# Designing a minibinder for a YokU family protein

The target is a YokU family protein from Bacillaceae.

Target sequence: MQCKWCNSVNAFDSLEPAYWELPDGTRAVEMKDVPSIKCPDCDMVYIEEDMIEKIETHLMLINTKNLGATFTFKEFMDQPTLLKKNYFALNENS

Starting binder sequence: RRYLNLPDNFVYVSYTERVVDGLVIVVYDLYNINKDEYYRVRAFYKLEDDRPVSVVMRDSRRALQ

Here is the predicted structure of the unmutated complex.
């Protein structure tokens, strides 16, 4: 696929670490195995907008104190939402 | 200041920098001349380092309209 950074056509889907600032601005956390795009020609790793929106929405709905400083994307998405909306969101994807 | 190593078709539109939890977080608004698109990019750096340890890119059309 085409890289947004260097216009290479060799970019590909990958699971990569990323850092995220929590919504209150008090912590930065490392999220592992995030669905990302990696470009082998410029070595940039980036996350597509729809995935970023999903992550940022989920961050607003969970209690992040349970996660610590480092966790996987799976652990992050498995956190219960404050209103149990996560269950209905999974049905929407299916 | 800390800048990404970008091709010439990217123009920096804005720059904000802050320190959180021992990391330097820089938020850029970028414009891609070739695609006529805007991006909001968060780059995370270690203190005293000008190479990012992580870069998260978001299409920022909503943020700039």
């Amino acid at each position: 696929m085409q890289c947004k950074w260097c216009n290479s056509v060799n970019a590909f889907d990958s699971l990569e670490p990323a850092y995220w600032e929590l919504p209150d601005g008090t912590r930065a956390v490392e999220m592992k195995d995030v669905p990302s795009i990696k470009c082998p020609d410029c070595d940039m790793v980036y996350i597509e907008e729809d995935m970023i929106e999903k992550i940022e929405t989920h961050l607003m709905l969970i209690n992040t104190k349970n996660l610590g400083a480092t966790f996987t994307f799976k652990e992050f998405m498995d956190q219960p939402t404050l209103l149990k909306k996560n269950y209905f969101a999974l049905n929407e994807n299916s | 200041r800390r800048y990404l190593n970008l091709p010439d078709n990217f123009v920096y539109v804005s720059y904000t920098e802050r320190v959180v939890d021992g990391l330097v977080i820089v938020v850029y608004d970028l414009y891609n001349i070739n695609k006529d698109e805007y991006y909001r990019v968060r780059a995370f750096y270690k203190l005293e380092d000008d190479r990012p340890v992580s870069v998260v890119m978001r299409d920022s059309r909503r943020a700039l309209q």

All structures and binding effects described here are computational predictions, not laboratory measurements.

## 1. Pro7Gln

Compared with the parent sequence, the best binder so far, Pro7Gln is predicted to preserve affinity. This loop proline only grazes target Trp5 and Cys6. Glutamine rests more fully against Cys6, while binder Arg18 loses its hydrogen bond to the backbone of target Gly25. The gain and loss may offset each other, and the edit is not kept.

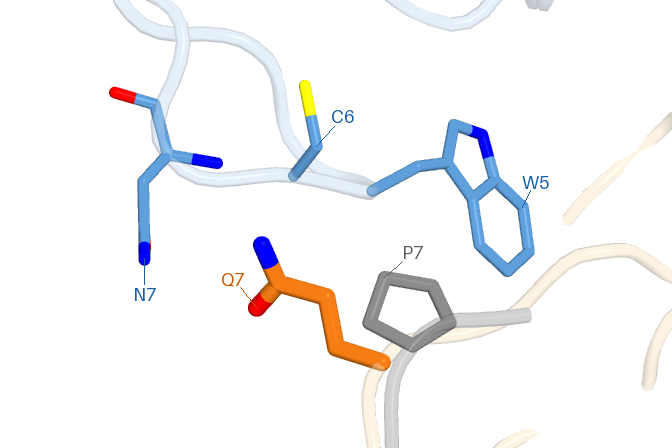
Pro7Gln beside target Trp5, Cys6 and Asn7, with the old side chain gray, the new one orange and target residues blue. Each close-up shows one of several predicted models, with close polar atoms joined by dashes; the text follows the consensus of the predictions, so the two can differ.

## 2. Val53Ala

Under Val53Ala, the modelled interface becomes neither stronger nor weaker. Valine, in the binder's fourth strand, lies against target Tyr19, which the shorter alanine hardly reaches. Valine's contact evidently contributes little, and the parent sequence stands.

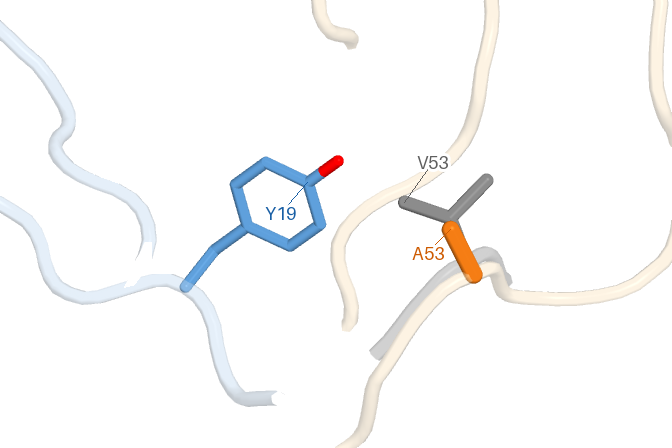
Val53Ala next to target Tyr19.

## 3. Val20Ser

The Val20Ser variant is computed to be neutral for binding. Valine, in the first strand, leans on target Arg27. The serine variant's placement on the target is too uncertain to say what replaces that contact, so the result teaches little about the chemistry. Valine stays.

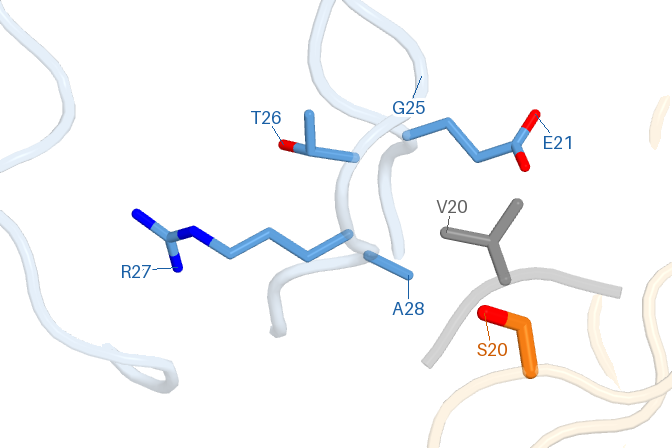
Val20Ser near target Glu21, Gly25, Thr26, Arg27 and Ala28.

## 4. Phe44Val

With Phe44Val, the binder is expected to bind about as tightly as the parent sequence. The third-strand phenylalanine touches both target Tyr19 and Trp20, whereas valine reaches only Tyr19. Binder Arg18 also loses its hydrogen bond to target Gly25. The contacts do not explain why these losses go unpenalized, and the edit is not adopted.

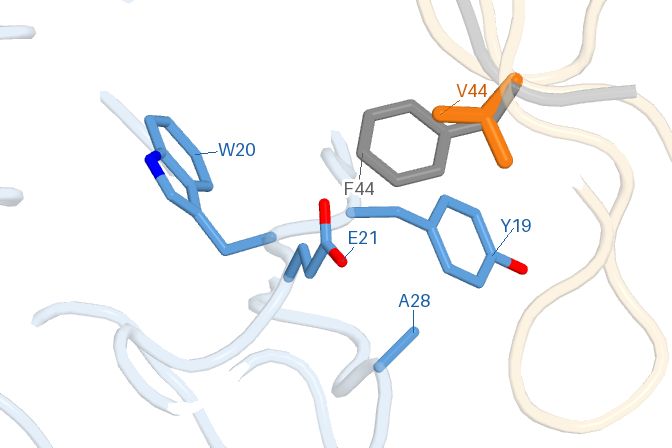
Phe44Val among target Tyr19, Trp20, Glu21 and Ala28.

## 5. Arg42Lys and Asp59Glu

Arg42Lys with Asp59Glu yields a binder predicted to grip the target about as firmly as before. In the third strand, lysine trades arginine's salt bridge with target Glu56 for one with target Glu21. In the fourth, Asp59 sits against the like-charged target Glu49, and its replacement forms a backbone hydrogen bond to that residue. The bond from binder Arg18 to target Gly25 disappears. Polar contacts seem to be reshuffled without net gain, so neither edit is kept.

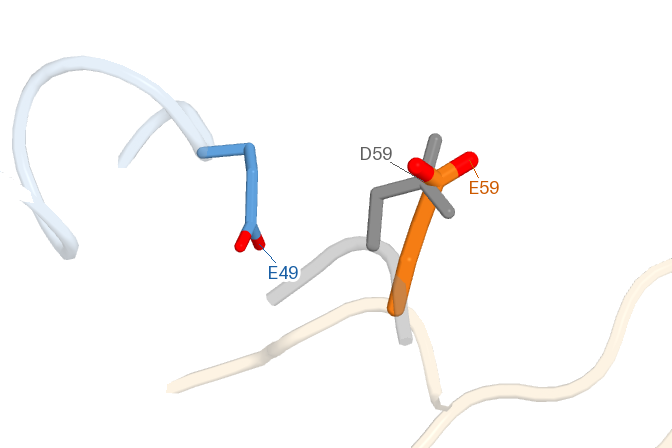
Asp59Glu beside target Glu49.

## 6. Val56Gln

Val56Gln is predicted to enhance affinity greatly. The fourth-strand valine nestles against target Trp20 and Ile52. Glutamine retains both contacts and adds a hydrogen bond to the backbone of target Tyr19, plausibly because it combines a nonpolar stem with an amide tip.

Next door, binder Val55 shifts from target Met44 to Tyr46 and forms a backbone-to-backbone hydrogen bond with target Ile47, the kind that joins strands in a sheet. Binder Asp21 meets target Arg27, although binder Arg18 lets go of target Gly25. This variant becomes the parent sequence.

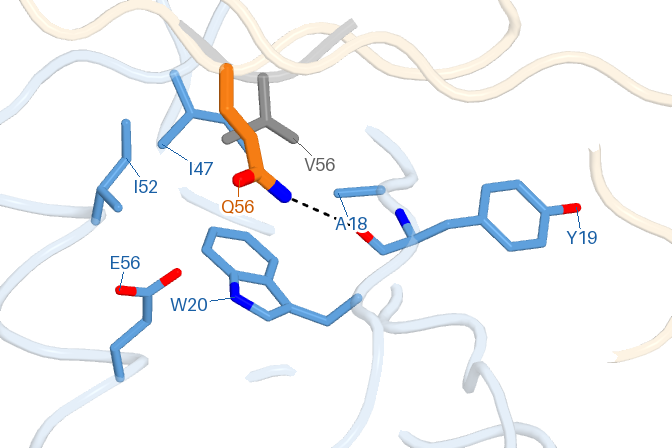
Val56Gln among target Ala18, Tyr19, Trp20, Ile47, Ile52 and Glu56.

## 7. Asn5Pro and Phe10Leu

Under Asn5Pro and Phe10Leu, the computed interface becomes stronger. Loop residue Asn5 has no lasting contact with the target, while proline brushes target Trp5. Leucine, in the first strand, takes over phenylalanine's contact with that tryptophan. Binder Arg58 gains contact with target Glu49, and binder Val41 leaves target Trp5. Proline may stiffen the loop, or leucine may fit the ring better, but their effects cannot be separated. Both are carried forward.

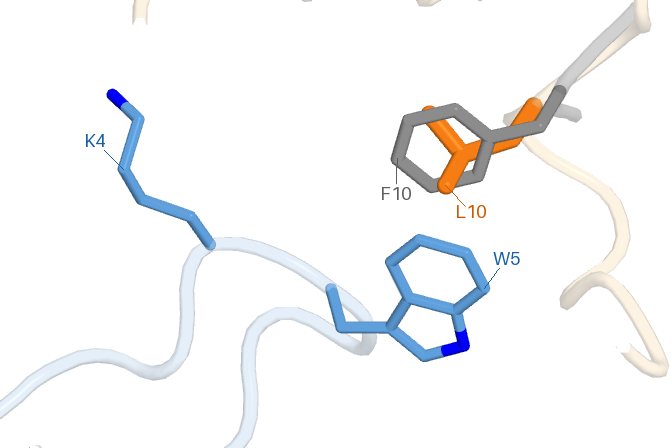
Phe10Leu beside target Lys4 and Trp5.

## 8. Leu4Ala, Leu10Ser and Tyr39Leu

The combination of Leu4Ala, Leu10Ser and Tyr39Leu is predicted to destabilize binding. Both original leucines press against target Trp5; alanine only skims it, and serine makes no persistent contact. In the third strand, Leu39 touches target Lys4 as tyrosine does.

Binder Leu6 also loses target Trp5, and new contacts from binder Tyr28 to Trp5 and binder Met57 to target Met44 do not compensate. Thinner hydrophobic cover around the tryptophan is a likely cause, though no edit is isolated. All are discarded.

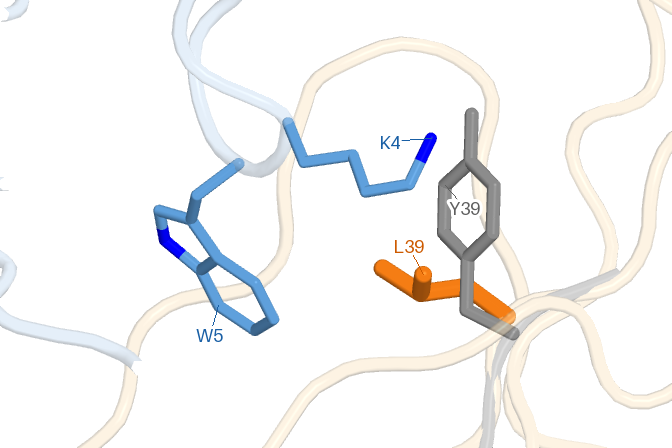
Tyr39Leu near target Lys4 and Trp5.

## 9. Asn9His, Val13Leu and Val53Leu

With Asn9His, Val13Leu and Val53Leu, the binder is expected to bind more tightly. Loop residue Asn9 merely grazes target Trp5 and Asn7, whereas histidine hydrogen-bonds to the Trp5 backbone and lies against target Cys6. Position 13, in the first strand, stays out of contact, and Leu53 maintains the contact with target Tyr19. Histidine offers the most visible explanation, but the gain belongs to the group, and all three enter the parent sequence.

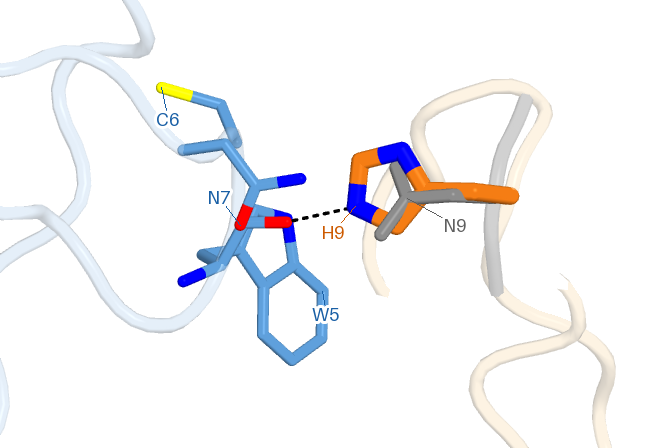
Asn9His beside target Trp5, Cys6 and Asn7.

## 10. Tyr3Arg, Asp49Gly and Asp59Glu

Tyr3Arg, Asp49Gly and Asp59Glu yield a binder predicted to grip less firmly. Binder loop positions 3 and 49 do not engage the target before or after. Glu59 retains aspartate's salt bridge with target Lys4 and backbone hydrogen bond to target Glu49, and it escapes the close approach to Glu49's negative charge. These contacts do not account for the decline, and the edits are dropped.

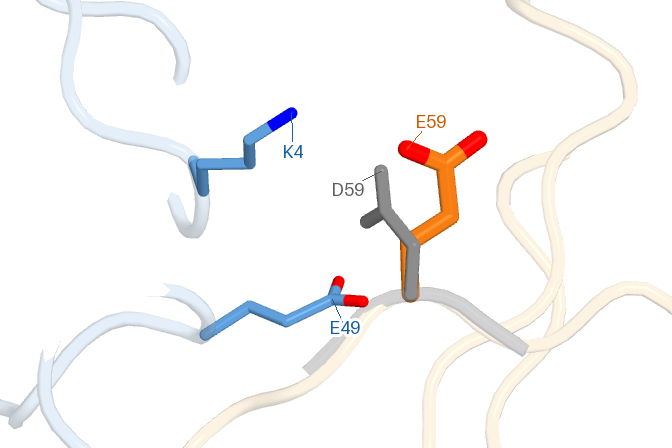
Asp59Glu with target Lys4 and Glu49.

## 11. Asp8Lys

Asp8Lys is predicted to leave affinity essentially unchanged. Neither side chain at this loop position holds a contact with the target, which probably explains why reversing the charge matters so little. The parent sequence keeps aspartate.

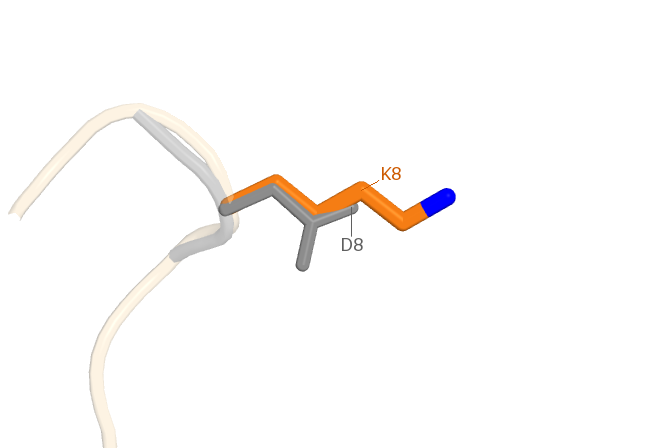
Asp8Lys, with no target residue close enough to be drawn.

## 12. Phe44Val

Under Phe44Val, now applied to the current parent sequence, the modelled interface becomes much weaker. Valine again keeps target Tyr19 and loses Trp20. This time binder Arg42 also loses its salt bridge with target Glu56, binder Val20 leaves target Arg27, and binder Ser54 no longer nestles against Tyr19.

The same edit is neutral in trial 4, so its cost depends on the surrounding sequence. Perhaps the ring now supports an arrangement established by the intervening edits. Phenylalanine stays.

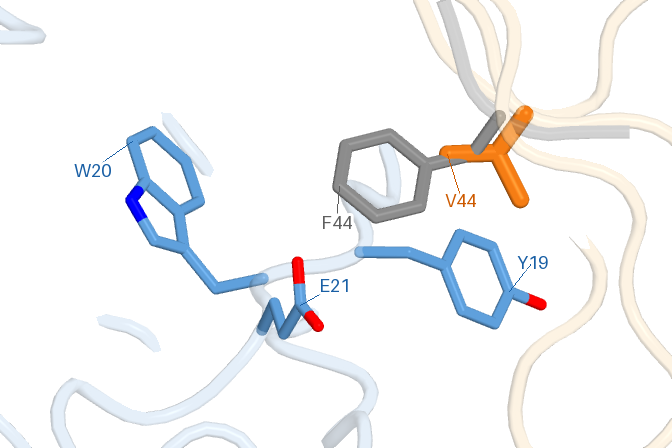
Phe44Val beside target Tyr19, Trp20 and Glu21.

## 13. Leu30Lys and Val55Phe

Together, Leu30Lys and Val55Phe are computed to be strongly destabilizing for binding. Lysine, in the second strand, still touches target Trp5 but brings a charge into nonpolar surroundings. Phe55 keeps valine's contact with target Met44 while losing target Tyr46 and the backbone hydrogen bond to target Ile47. Binder Met57 loses its backbone bond to Ile47 too. The bulky ring may pry the paired strands apart, though lysine could share the blame. Neither edit is kept.

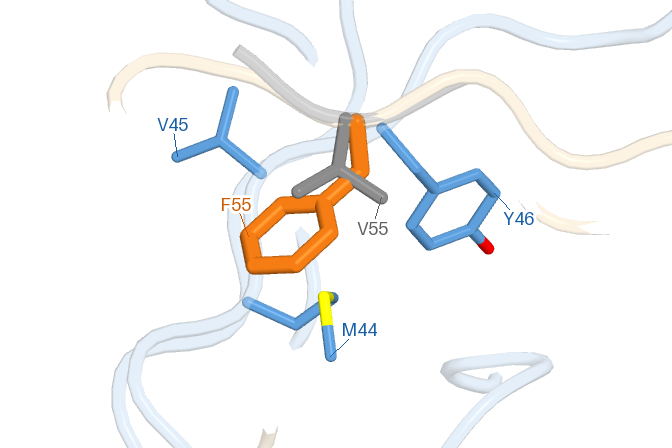
Val55Phe next to target Met44, Val45 and Tyr46.

## 14. Tyr39Trp

With Tyr39Trp, the binder is expected to bind more loosely. Tyrosine makes only glancing contact with target Lys4 here, and the larger tryptophan lies more fully against it. The added contact does not explain the decline, but it shows that touching more of the target need not help. Tyrosine is retained.

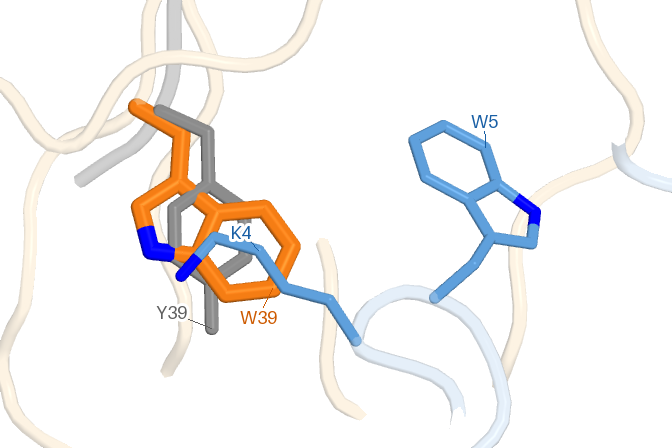
Tyr39Trp near target Lys4 and Trp5.

## 15. Leu23Thr

Leu23Thr yields a binder predicted to hold the target less firmly. Leucine, in the second strand, rests on target Tyr19. The shorter, more polar threonine touches target Ala28 instead, and binder Asp21 loses its hydrogen bond to the Ala28 backbone. Leucine's nonpolar reach seems better suited to the tyrosine ring, and it stays.

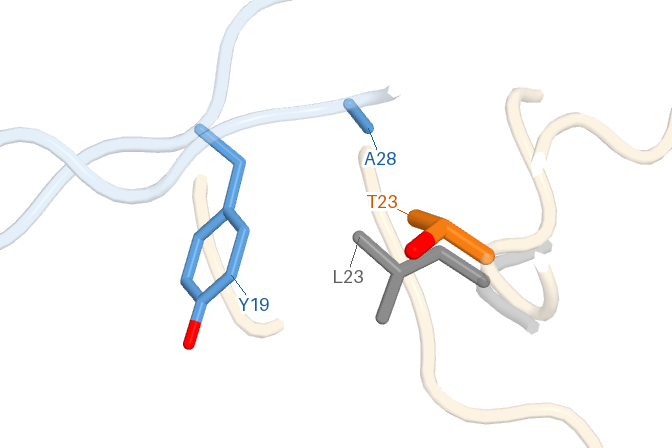
Leu23Thr with target Tyr19 and Ala28.

## 16. Leu53Ile and Met57Lys

Leu53Ile with Met57Lys is predicted to reduce affinity sharply. Isoleucine still touches target Tyr19. Methionine, in the fourth strand, contacts target Lys4, Trp5 and Tyr46; lysine preserves its backbone bond to target Ile47 but loses Trp5 and places a positive charge near Lys4.

Binder Ser54 also loses its contact with target Ala18 and its hydrogen bond to Tyr19. Binder Pro7, Asp21 and Val41 gain contacts with target Cys6, Ala28 and Trp5, respectively, without making up the difference. Charge repulsion is a plausible cause, though the branched isoleucine may also disturb its neighbor Ser54. Both edits are dropped.

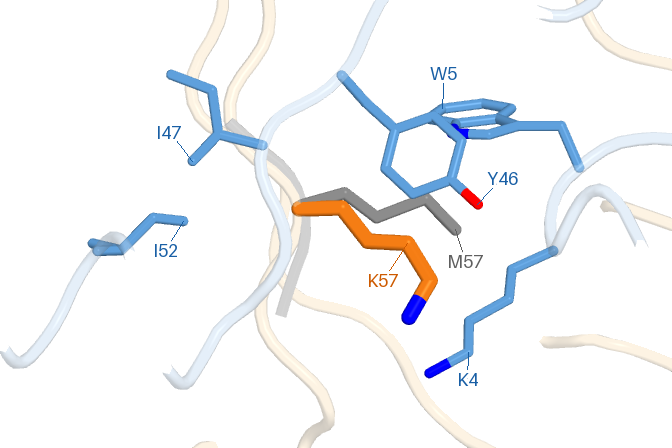
Met57Lys among target Lys4, Trp5, Tyr46, Ile47 and Ile52.

## 17. Ala63Pro

Under Ala63Pro, the predicted interface becomes stronger. Neither residue in this loop near the binder's C-terminus stays in touch with the target, so contacts offer no explanation. Proline restricts backbone motion and might steady the tail, but that is conjecture. The edit joins the parent sequence.

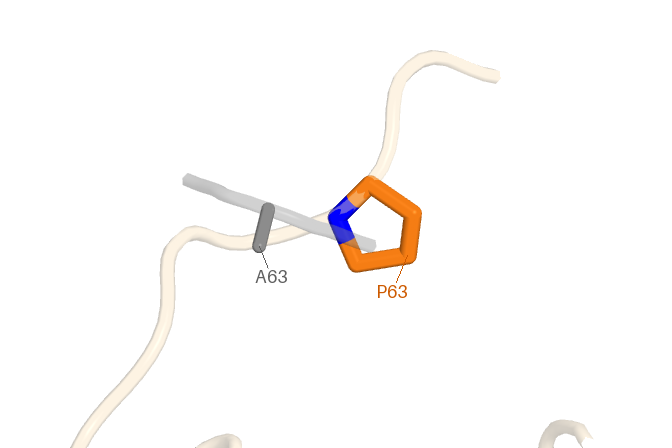
Ala63Pro, with the old binder laid onto the new pose and no target residue near enough to be drawn.

## 18. His9Asn, Leu10Phe and Phe44Val

The variant carrying His9Asn, Leu10Phe and Phe44Val is computed to bind far more weakly. Asparagine gives up histidine's hydrogen bond to target Trp5 and its contact with Cys6. Phe10 still touches Trp5, while Val44 again keeps target Tyr19 and loses Trp20.

Binder Leu4 and Pro7 come away from Trp5, and binder Pro5 loses its backbone bond to it. New contacts, from binder Pro5 to target Met44, binder Val41 to Trp5, and a hydrogen bond from binder Lys35 to target Asn7, do not rescue the design. Given trial 12, Phe44Val could explain much of the loss, so the cost of the two reversions is unknown. None of the edits is kept.

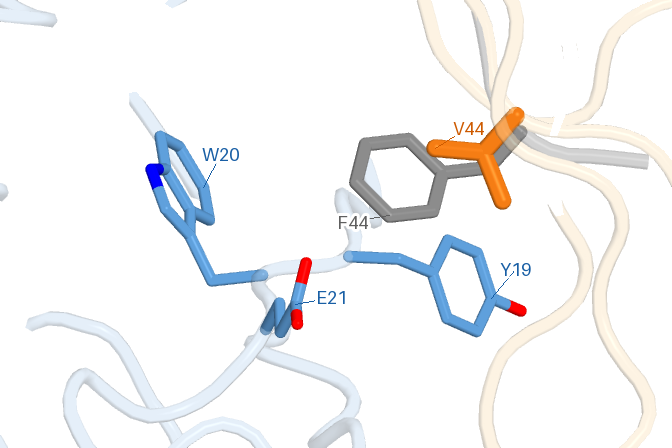
Phe44Val with target Tyr19, Trp20 and Glu21.

## 19. Phe44Ile

With Phe44Ile, the binder is expected to bind more loosely than the parent sequence. Like valine, isoleucine touches target Tyr19 but misses Trp20, and binder Leu23 also loses its contact with Tyr19. In this background, hydrophobic character alone seems insufficient without the ring's reach. Phenylalanine remains.

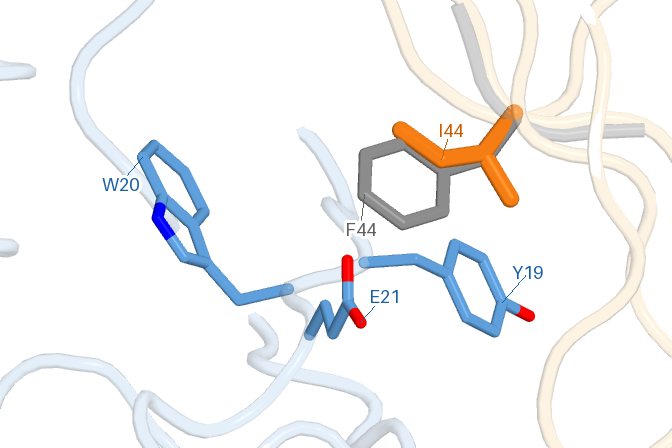
Phe44Ile beside target Tyr19, Trp20 and Glu21.

## The final design

The best design overall comes from trial 17 and carries Asn5Pro, Asn9His, Phe10Leu, Val13Leu, Val53Leu, Val56Gln and Ala63Pro. It is predicted to bind far better than the starting binder, with a confidently modelled interface.

Final binder sequence: RRYLPLPDHLVYLSYTERVVDGLVIVVYDLYNINKDEYYRVRAFYKLEDDRPLSVQMRDSRRPLQ

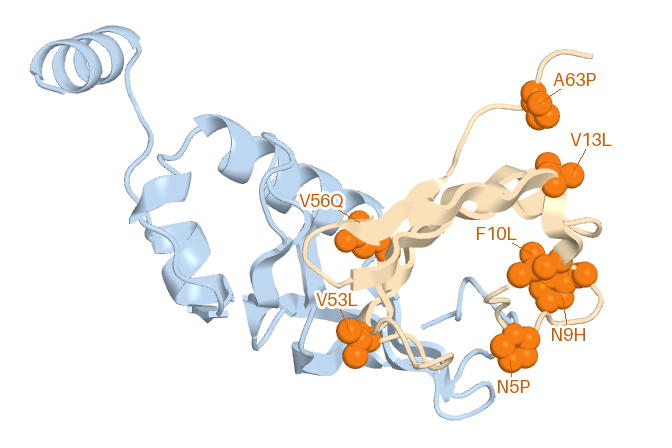
The whole final complex, with the target pale blue, the binder pale orange and side chains that differ from the start shown as orange spheres.

## What this target wants from a binder

The predictions favor a fourth strand that pairs with the target's backbone, through binder Val55 and Met57 at target Ile47. They particularly favor glutamine at binder position 56, which fits against target Trp20 and Ile52 while hydrogen-bonding to the Tyr19 backbone.

They also favor nonpolar cover for the target's exposed rings. Binder Leu4, Leu6, Pro7, Leu10, Leu30 and Met57 surround target Trp5, while binder Pro5 and His9 bond to its backbone. Binder Leu23, Phe44 and Leu53 cover target Tyr19, and the aromatic side chain at 44, which also reaches Trp20, matters in the improved designs. Salt bridges link binder Arg18 to target Glu21, binder Arg42 and Arg58 to target Glu56, and binder Asp59 to target Lys4, though their individual worth is untested. Proline at binder position 63 is favored without any direct contact.

In the final binder, the predictions argue against valine or isoleucine at 44, threonine at 23 and tryptophan at 39. More tentatively, since these edits come in groups, they disfavor small residues at 4 and 10, lysine at 30 or 57, and a bulky ring at 55.